Scientist: The site on this winged helix-turn-helix transcriptional regulator from Hoeflea is mostly helical, with charged side chains, hydrophobic patches and exposed backbone close together. How does a nanobody cover the greasy parts without stranding the polar ones?

The target sequence is MAGPPIAETLTALIGDRAYLALVEHYGGTRLYVPRSAGLSDLPGQIGEAAAGKLASAYGGEYIKVPLDRERRASHYRNNRLSNAEIARRLGITESGVERLFKRVRKAADDDQLSLL

The starting nanobody is QVQLVESGGGLVQPRGSLRLSCAASGFTFIILTMSWYRQAPGKEREMVSTITVLVGIINYSDSVKGRFTISRDNAKNTVYLHMNSLKPEDTAVYYCNAKDRQRSPWGQGTQVTVSS

The predicted pose of the binder on its target:
């Protein structure tokens, strides 16, 4: 039926750092992937190697880039950004950021409980 | 008020070095990418180097790879271009650019002249 989630597929293809950059620039949109990486802004946005890998896998196609707020928020927090800064980058309220991290903490707590 | 101020240009002999700086101030939006472009007389503006602000992905044009290095000082909100092994064909006005998803303001430019 359905393949793995697009976020996992993209991460495996281009790596964690390039995937984060991709979702920062295009998250929540449809992105046309040119057959040649040199015909786009992608090399400057996600790196030359990652842009080449996208072109190889998806050249001539549109991909639906995940919004992936949780993974982005975690990255921003690891870089010590405040809730206000995270909210601005994600396009949500500070309360929305707080709720997001509650969900992330709950998921982590559930994983910890399953290890008992 | 958004401002990008380039500095560090000048006249240099071939195989010499220069360090360009671009100081960003007055930004009310989140900068995703900072870039250096250049434009020689009678030619189109071309990309030199880019750096993604938070993730730190760097890209160079083929003409400058191995000779130029882009870096960023997050504390000073400043991007640098370290130019080594300069050639007469590097002579141009160098422009700093900052982008989010929607906006792409430019600096005023700094002249680099490599004597022949």

Colleague: We can follow that round by round, comparing each variant with the parent, the best design so far. Every structure, gain, loss and tie here is computed rather than measured. Numbering is sequential along each chain, with no antibody scheme.

Scientist: In the nanobody's CDR1, Ile30 rests against target Arg88 and Arg89. Should Ile30 to Ser be avoided?

Colleague: Not necessarily; it's predicted to be about neutral, and the parent stays. Ser30 has no lasting contact, but neighboring Phe29 now lies against Arg88 and hydrogen-bonds to Arg89 through its backbone, which may compensate.

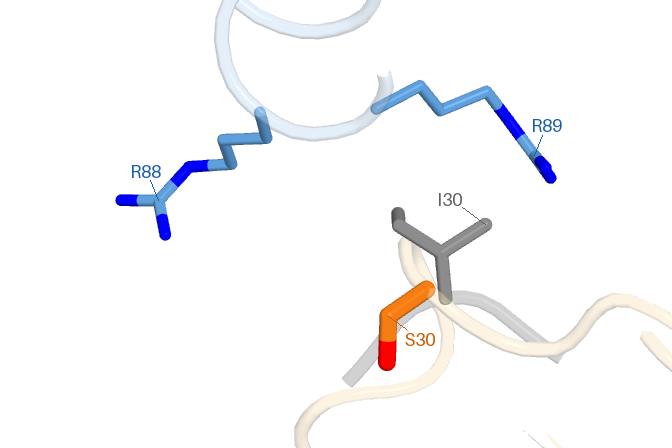
Ile30 to Ser beside target Arg88 and Arg89, with the old side chain gray, the new one orange and target residues blue. These views use one predicted model apiece and draw its polar contacts as dashes; only those that persist from model to model count as bonds in the text.

Scientist: Next, Ile30 to Pro comes with Thr50 to Gln in CDR2, where the threonine touches target Gly44 and hydrogen-bonds to its backbone. Is that an improvement?

Colleague: No, a large predicted regression, with no reliable binding pose. Proline could distort CDR1, or glutamine could crowd Gly44; the pair doesn't tell us which.

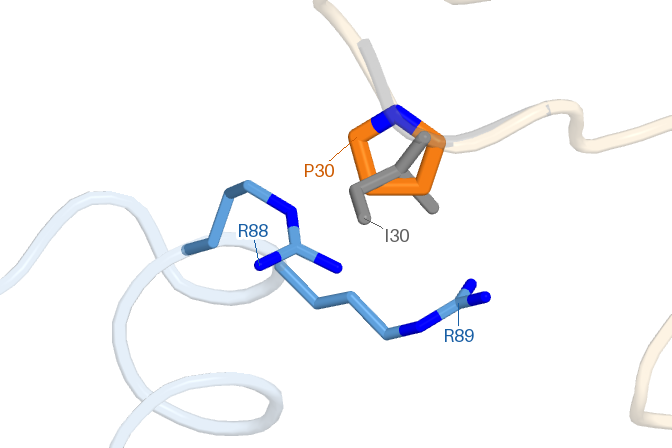
Ile30 to Pro, with target Arg88 and Arg89.

Scientist: CDR1's Leu32 lies against target Glu24 and His25. What is the impact of Leu32 to Ser?

Colleague: Predicted binding strength falls steeply, and the nanobody can't be placed confidently. This lone mutation suggests that leucine's fit matters. Even polar residues offer nonpolar surface, here a glutamate's stem and a histidine's ring, which serine is probably too small to cover.

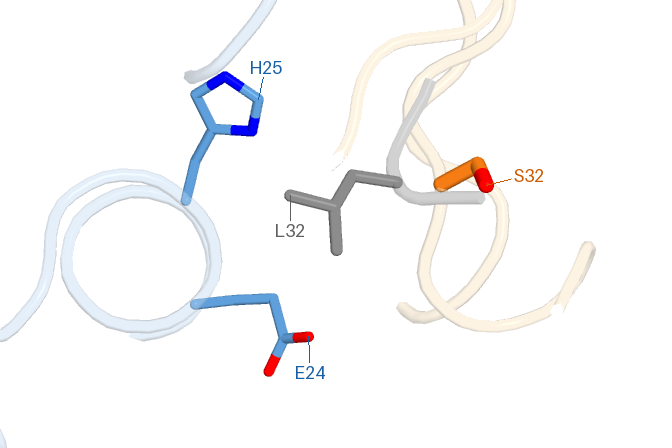
Leu32 to Ser, with target Glu24 and His25.

Scientist: In CDR2, Thr52 touches target Gln45, while Leu54 meets target Tyr76, Leu81 and Arg89. If I skip Thr52 to Tyr with Leu54 to Gln, do I miss a better binder?

Colleague: No, predicted binding declines sharply, and no dependable pose emerges. Tyrosine may be too bulky, or glutamine's amide may be poorly suited to that largely hydrophobic patch.

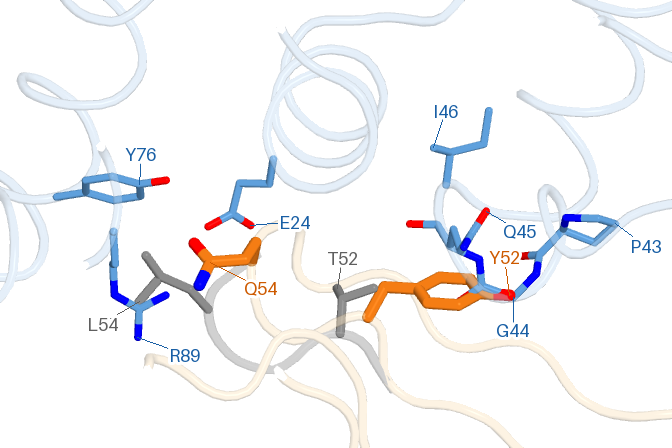
Leu54 to Gln and Thr52 to Tyr, laid onto the parent's pose, with target residues including Gln45, Tyr76 and Arg89.

Scientist: CDR2's Val55 contacts target Arg17, Leu20 and Ala21, and its backbone hydrogen-bonds to Arg17. Would Val55 to Ile, with Ile30 to Phe beside the target arginines, be worse or better?

Colleague: Neither, by prediction, so the parent stands. Ile55 keeps the hydrogen bond but trades packing against Arg17 for target His75. Phe30 touches Arg88, and the nanobody's Phe29 again moves in. Both mutations may be tolerated, or their effects may cancel.

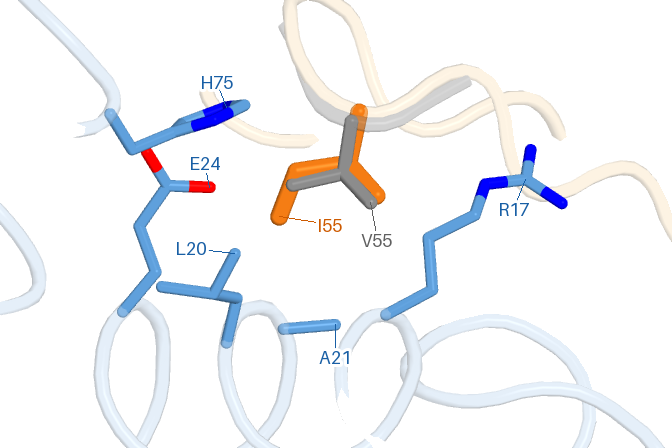
Val55 to Ile, with target Arg17, Leu20, Ala21, Glu24 and His75.

Scientist: Take Ile30 to Gly with Thr52 to Ser, at the positions facing the target's arginine pair and Gln45. Does the modelled complex tighten or loosen?

Colleague: It loosens, and the pose becomes uncertain. Serine was tolerated at position 30, so lost bulk there seems an insufficient explanation. Glycine's flexibility or the loss of threonine's methyl group could be responsible.

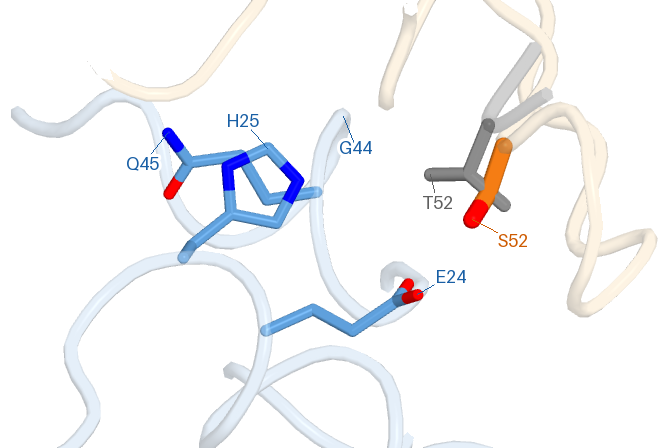
Thr52 to Ser, with target Glu24, His25, Gly44 and Gln45.

Scientist: Asn59 in CDR2 sits against target Pro43 and Gly44. Should we steer clear of Asn59 to His?

Colleague: No, it boosts predicted binding and becomes the parent. His59 touches the same residues, and its flat ring may cover proline and glycine better than a small amide does. The contacts alone don't explain the gain, since the nanobody's Thr33 and Thr50 lose their hydrogen bonds to the target.

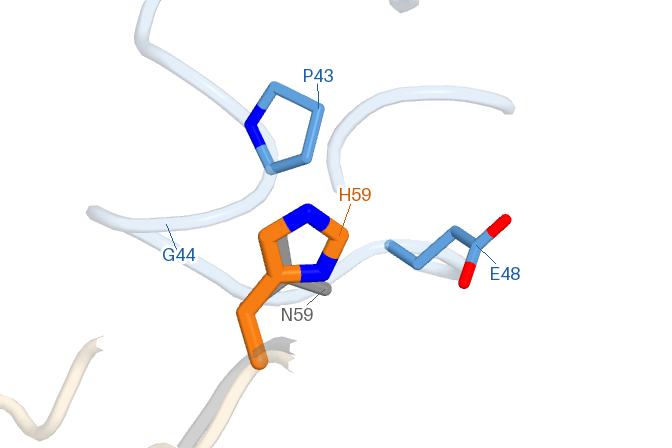
Asn59 to His, with target Pro43, Gly44 and Glu48.

Scientist: The nanobody's Phe29 has no persistent contact in this parent, and the Gly56 backbone hydrogen-bonds to target Arg17. Does Phe29 to Gln with Gly56 to Glu improve binding?

Colleague: No, the prediction is far worse, with no trustworthy pose. Glutamate near arginine sounds attractive, but glycine allows backbone angles that other residues resist. Phe29 might also be supporting the shape of CDR1.

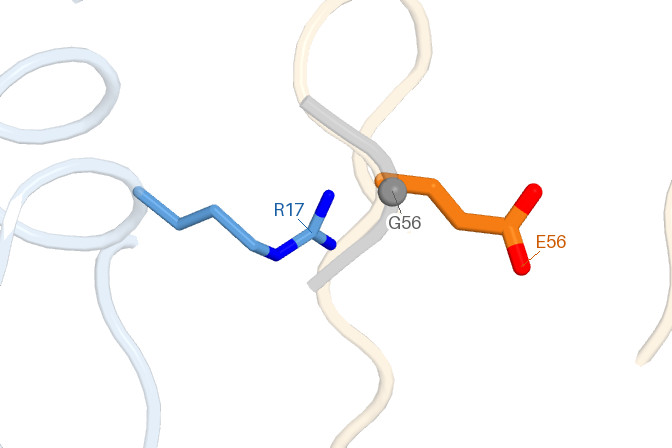
Gly56 to Glu, with target Arg17.

Scientist: What is the effect of reverting His59 to Asn, over target Pro43 and Gly44, while changing Gln102 to Ile, a CDR3 position without regular target contact?

Colleague: Predicted binding strength decreases. Asn59 touches the same pair, Ile102 stays unengaged, and the nanobody's Asp62 again approaches the like-charged target Glu48. Losing histidine is the likelier cause, given its earlier benefit alone.

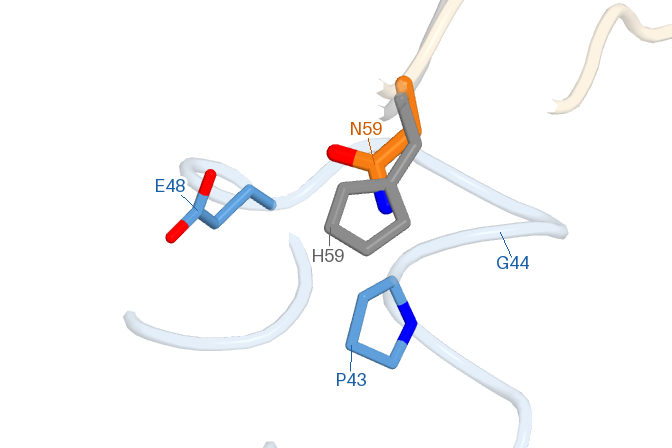
His59 to Asn, with target Pro43, Gly44 and Glu48.

Scientist: Leu32 still meets target Glu24 and His25, and Leu54 now touches target His75, Tyr76 and Asn79. Would dropping Leu32 to Met with Leu54 to Asn from the panel cost me a better binder?

Colleague: No, drop it; predicted binding falls heavily and the placement is unreliable. Methionine may not reproduce leucine's branched shape at 32, and asparagine is short and polar for the patch at 54. Either could account for it.

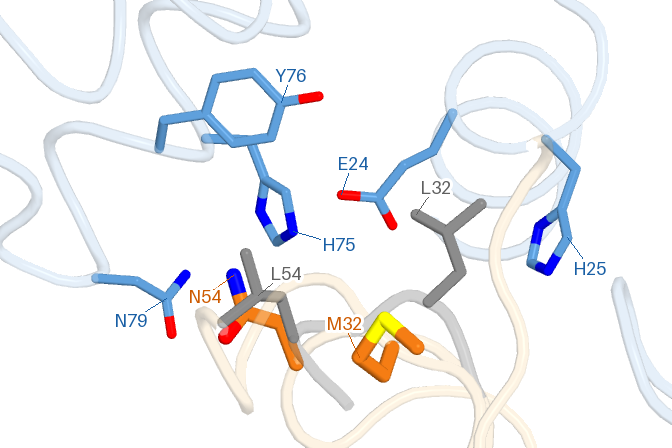
Leu54 to Asn and Leu32 to Met, laid onto the parent's pose, with target Glu24, His25, His75, Tyr76 and Asn79.

Scientist: CDR1's Thr33 only grazes target His25 and Gly44, while Val55 still meets target Arg17, Leu20 and Ala21. Would Thr33 to Gln with Val55 to Ile make binding worse or better?

Colleague: Better, in the prediction, and both are carried forward. The longer Gln33 hydrogen-bonds to the backbone of Gly44, and Ile55 adds target His75 to valine's contacts. Ile55 was in a neutral pair earlier, which makes glutamine an appealing explanation, but neither mutation is isolated.

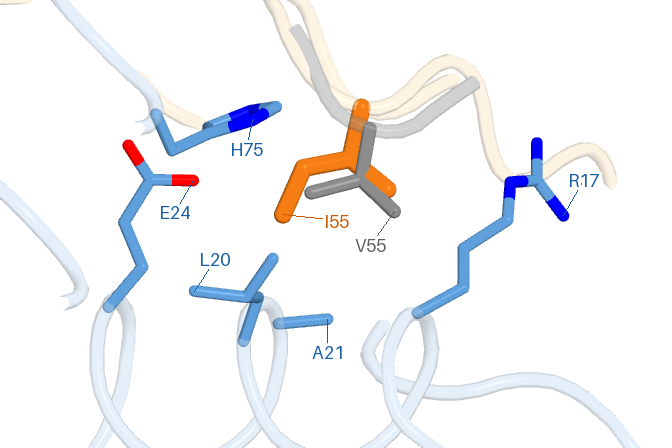
Val55 to Ile, with target Arg17, Leu20, Ala21, Glu24 and His75.

Scientist: Gly56 still offers its backbone to target Arg17. Does Gly56 to Ile tighten or loosen the modelled complex?

Colleague: It loosens it. Ile56 retains the hydrogen bond, but neighboring Ile55 loses its own to Arg17, and CDR3's Arg101 loses contacts with target His25 and Tyr26. A side chain here probably strains the loop, which would fit the glutamate variant too.

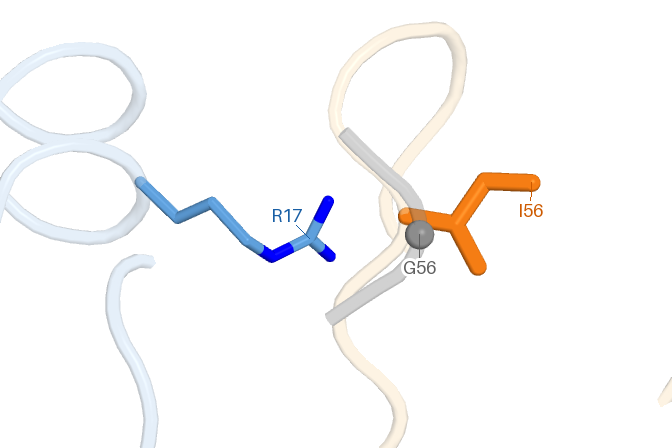
Gly56 to Ile, with target Arg17.

Scientist: That Arg101 hydrogen-bonds to the backbone of target Val23, Glu24, His25 and Gly27, though it sits near the like-charged target Arg72. CDR1's Ile31 just brushes target Arg89. Should Arg101 to Tyr with Ile31 to Ser be avoided?

Colleague: Yes, predicted binding drops. Tyr101 hydrogen-bonds to Arg72, but of the backbone bonds it keeps only the one to Glu24. Ser31 gains a backbone hydrogen bond to Arg89. Arginine's ability to serve several carbonyls at a helix end probably outweighs the nearby repulsion, though Ser31 may share the blame.

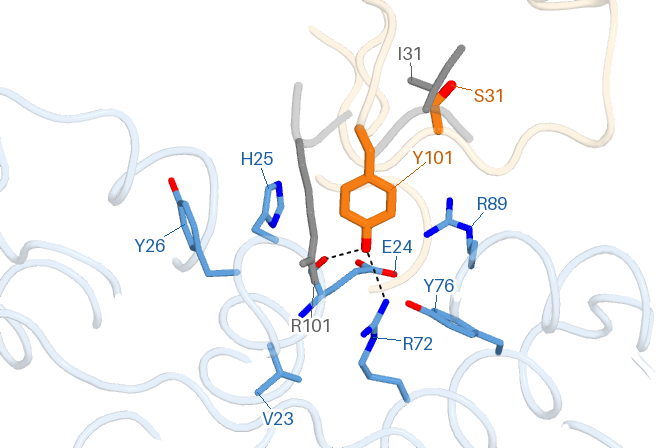
Arg101 to Tyr and Ile31 to Ser, with target residues including Val23, Glu24, His25, Arg72 and Arg89.

Scientist: Now Ile30 touches target Arg89, and Leu54 touches target Tyr76, Asn79 and Leu81. Is Ile30 to Arg with Leu54 to Met an improvement?

Colleague: Yes, a predicted improvement, and this is the new parent. Met54 keeps Tyr76 and Leu81, reaches target Glu24 and Arg89, and makes a backbone hydrogen bond to target His75. Arg30 has no settled contact, while the nanobody's Phe29 comes against target Arg88. Methionine's flexible, nonpolar reach is a plausible cause, although Arg30 could help indirectly.

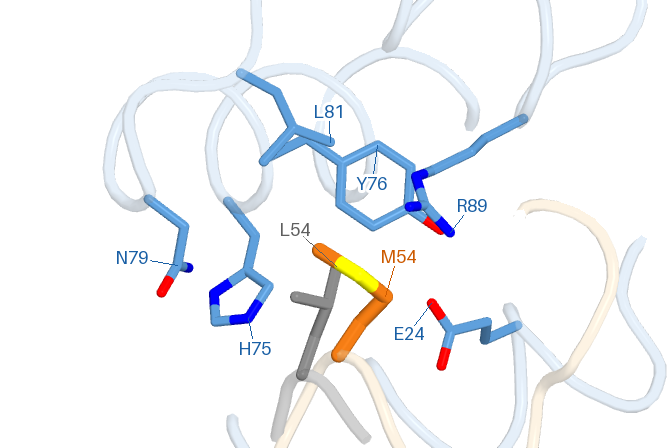
Leu54 to Met, with target Glu24, His75, Tyr76, Asn79, Leu81 and Arg89.

Scientist: Thr50 now hardly reaches target Gly44, and His59 covers target Pro43, Gly44 and Glu48. What impact does Thr50 to Gln with His59 to Asn have?

Colleague: Predicted binding strength decreases greatly, without a convincing pose. Asn59 was compatible with a pose in earlier designs, whereas both Gln50 variants lack one. Crowding at 50 may therefore compound the loss of histidine.

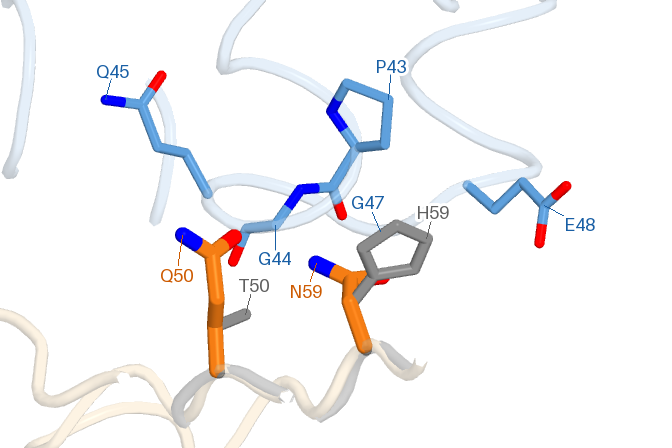
His59 to Asn and Thr50 to Gln, laid onto the parent's pose, with target Pro43, Gly44, Gln45, Gly47 and Glu48.

Scientist: Phe29 lies against target Arg88, with a backbone hydrogen bond to Arg89, and CDR2's Ile57 touches target Ile46. Would omitting Phe29 to Leu with Ile57 to Val mean missing a better binder?

Colleague: No, binding is expected to decline. Leu29 keeps both interactions, and Val57 touches Ile46 and target Gln45, so the contacts offer no clear explanation. The smaller side chains may simply bury less surface.

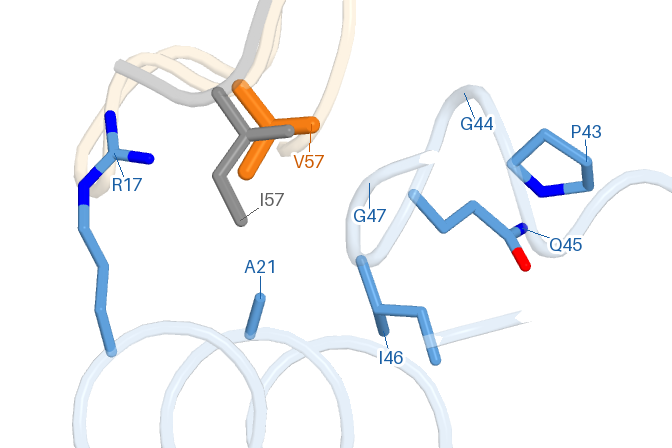
Ile57 to Val, with target residues including Gln45 and Ile46.

Scientist: Suppose we combine Phe29 to Ser, by the target's arginine pair, with Arg101 to Val, at the backbone from target Val23 to Gly27. Worse or better?

Colleague: Much worse, as predicted for this pair. Ser29 preserves the contacts with Arg88 and Arg89, but Val101 makes no sustained contact. Valine's side chain cannot donate hydrogen bonds, so abandoning that backbone is probably the main cost.

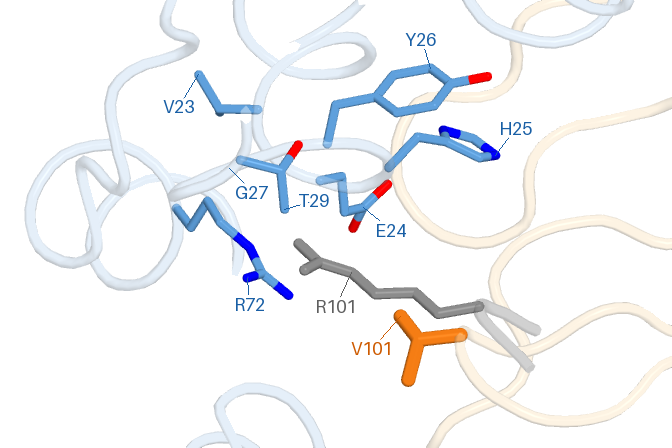
Arg101 to Val, with target residues including Val23, Glu24, His25, Gly27 and Arg72.

Scientist: Met54 spans target Glu24, His75, Tyr76, Leu81 and Arg89, and His59 spans target Pro43, Gly44 and Glu48. Does Met54 to Leu with His59 to Asn tighten or loosen things?

Colleague: The modelled complex loosens considerably. Leu54 loses Glu24 and the hydrogen bond to His75, and Asn59 retains only Gly44. Thinner coverage of both patches likely contributes, in unknown proportions.

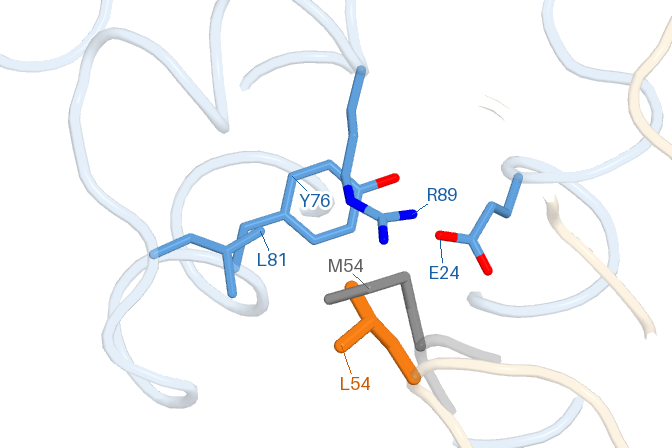
Met54 to Leu, with target Glu24, Tyr76, Leu81 and Arg89.

Scientist: With Leu32 against target Glu24 and His25, and Ile57 against target Ile46, should Leu32 to Phe with Ile57 to Val be avoided?

Colleague: Yes, predicted binding drops sharply, and no firm pose is found. Val57 allowed a pose earlier, so Phe32 is the stronger suspect. Together with the serine and methionine variants, this suggests that position 32 needs leucine's shape as well as its hydrophobicity.

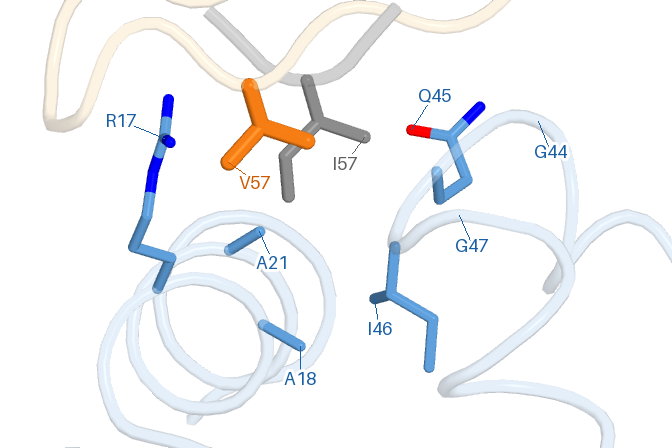
Ile57 to Val, with target residues including Arg17, Ala18, Gln45 and Ile46.

Scientist: Which design comes out best overall?

Colleague: The current parent, carrying Ile30 to Arg, Thr33 to Gln, Leu54 to Met, Val55 to Ile and Asn59 to His. It is predicted to bind far better than the start, with a confidently modelled interface.

Its sequence is QVQLVESGGGLVQPRGSLRLSCAASGFTFRILQMSWYRQAPGKEREMVSTITVMIGIIHYSDSVKGRFTISRDNAKNTVYLHMNSLKPEDTAVYYCNAKDRQRSPWGQGTQVTVSS

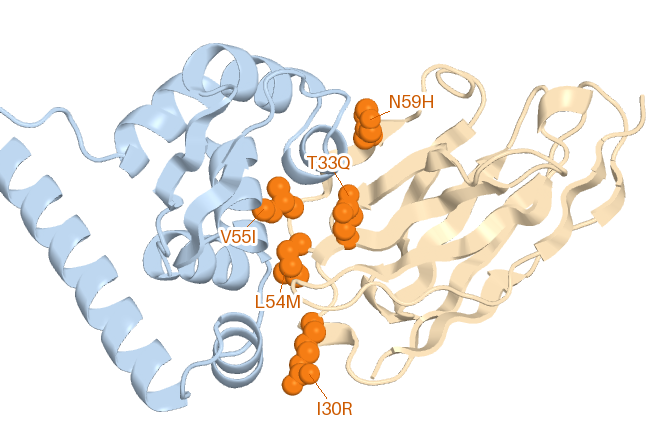
The whole final complex, with the target pale blue, the nanobody pale orange and side chains that differ from the start as orange spheres.

Scientist: So what does this target want from a binder?

Colleague: The predictions favor closely fitting nonpolar side chains: Leu32 against target Glu24 and His25, Met54 by target Tyr76 and Leu81, Ile55 by target Leu20 and Ala21, and Ile57 on target Ile46. They favor His59's ring over target Pro43 and Gly44, and Gly56 in the loop whose backbone holds target Arg17.

Exposed target backbone appears to want long hydrogen-bond donors, with Arg101 at the helix end around Glu24 and Gln33 at Gly44. At the edges, the nanobody's Phe29 meets target Arg88, and its Lys65 and Lys99 form salt bridges with target Glu48 and Asp41, respectively, though neither lysine is varied.

Position 30 seems permissive, with proline and glycine in doubt. The predictions argue against replacing Leu32, Gly56 or Arg101. More tentatively, since the evidence comes from paired mutations, they disfavor glutamine at 50, changing Thr52, shrinking Phe29 or Ile57, and polar amides at 54.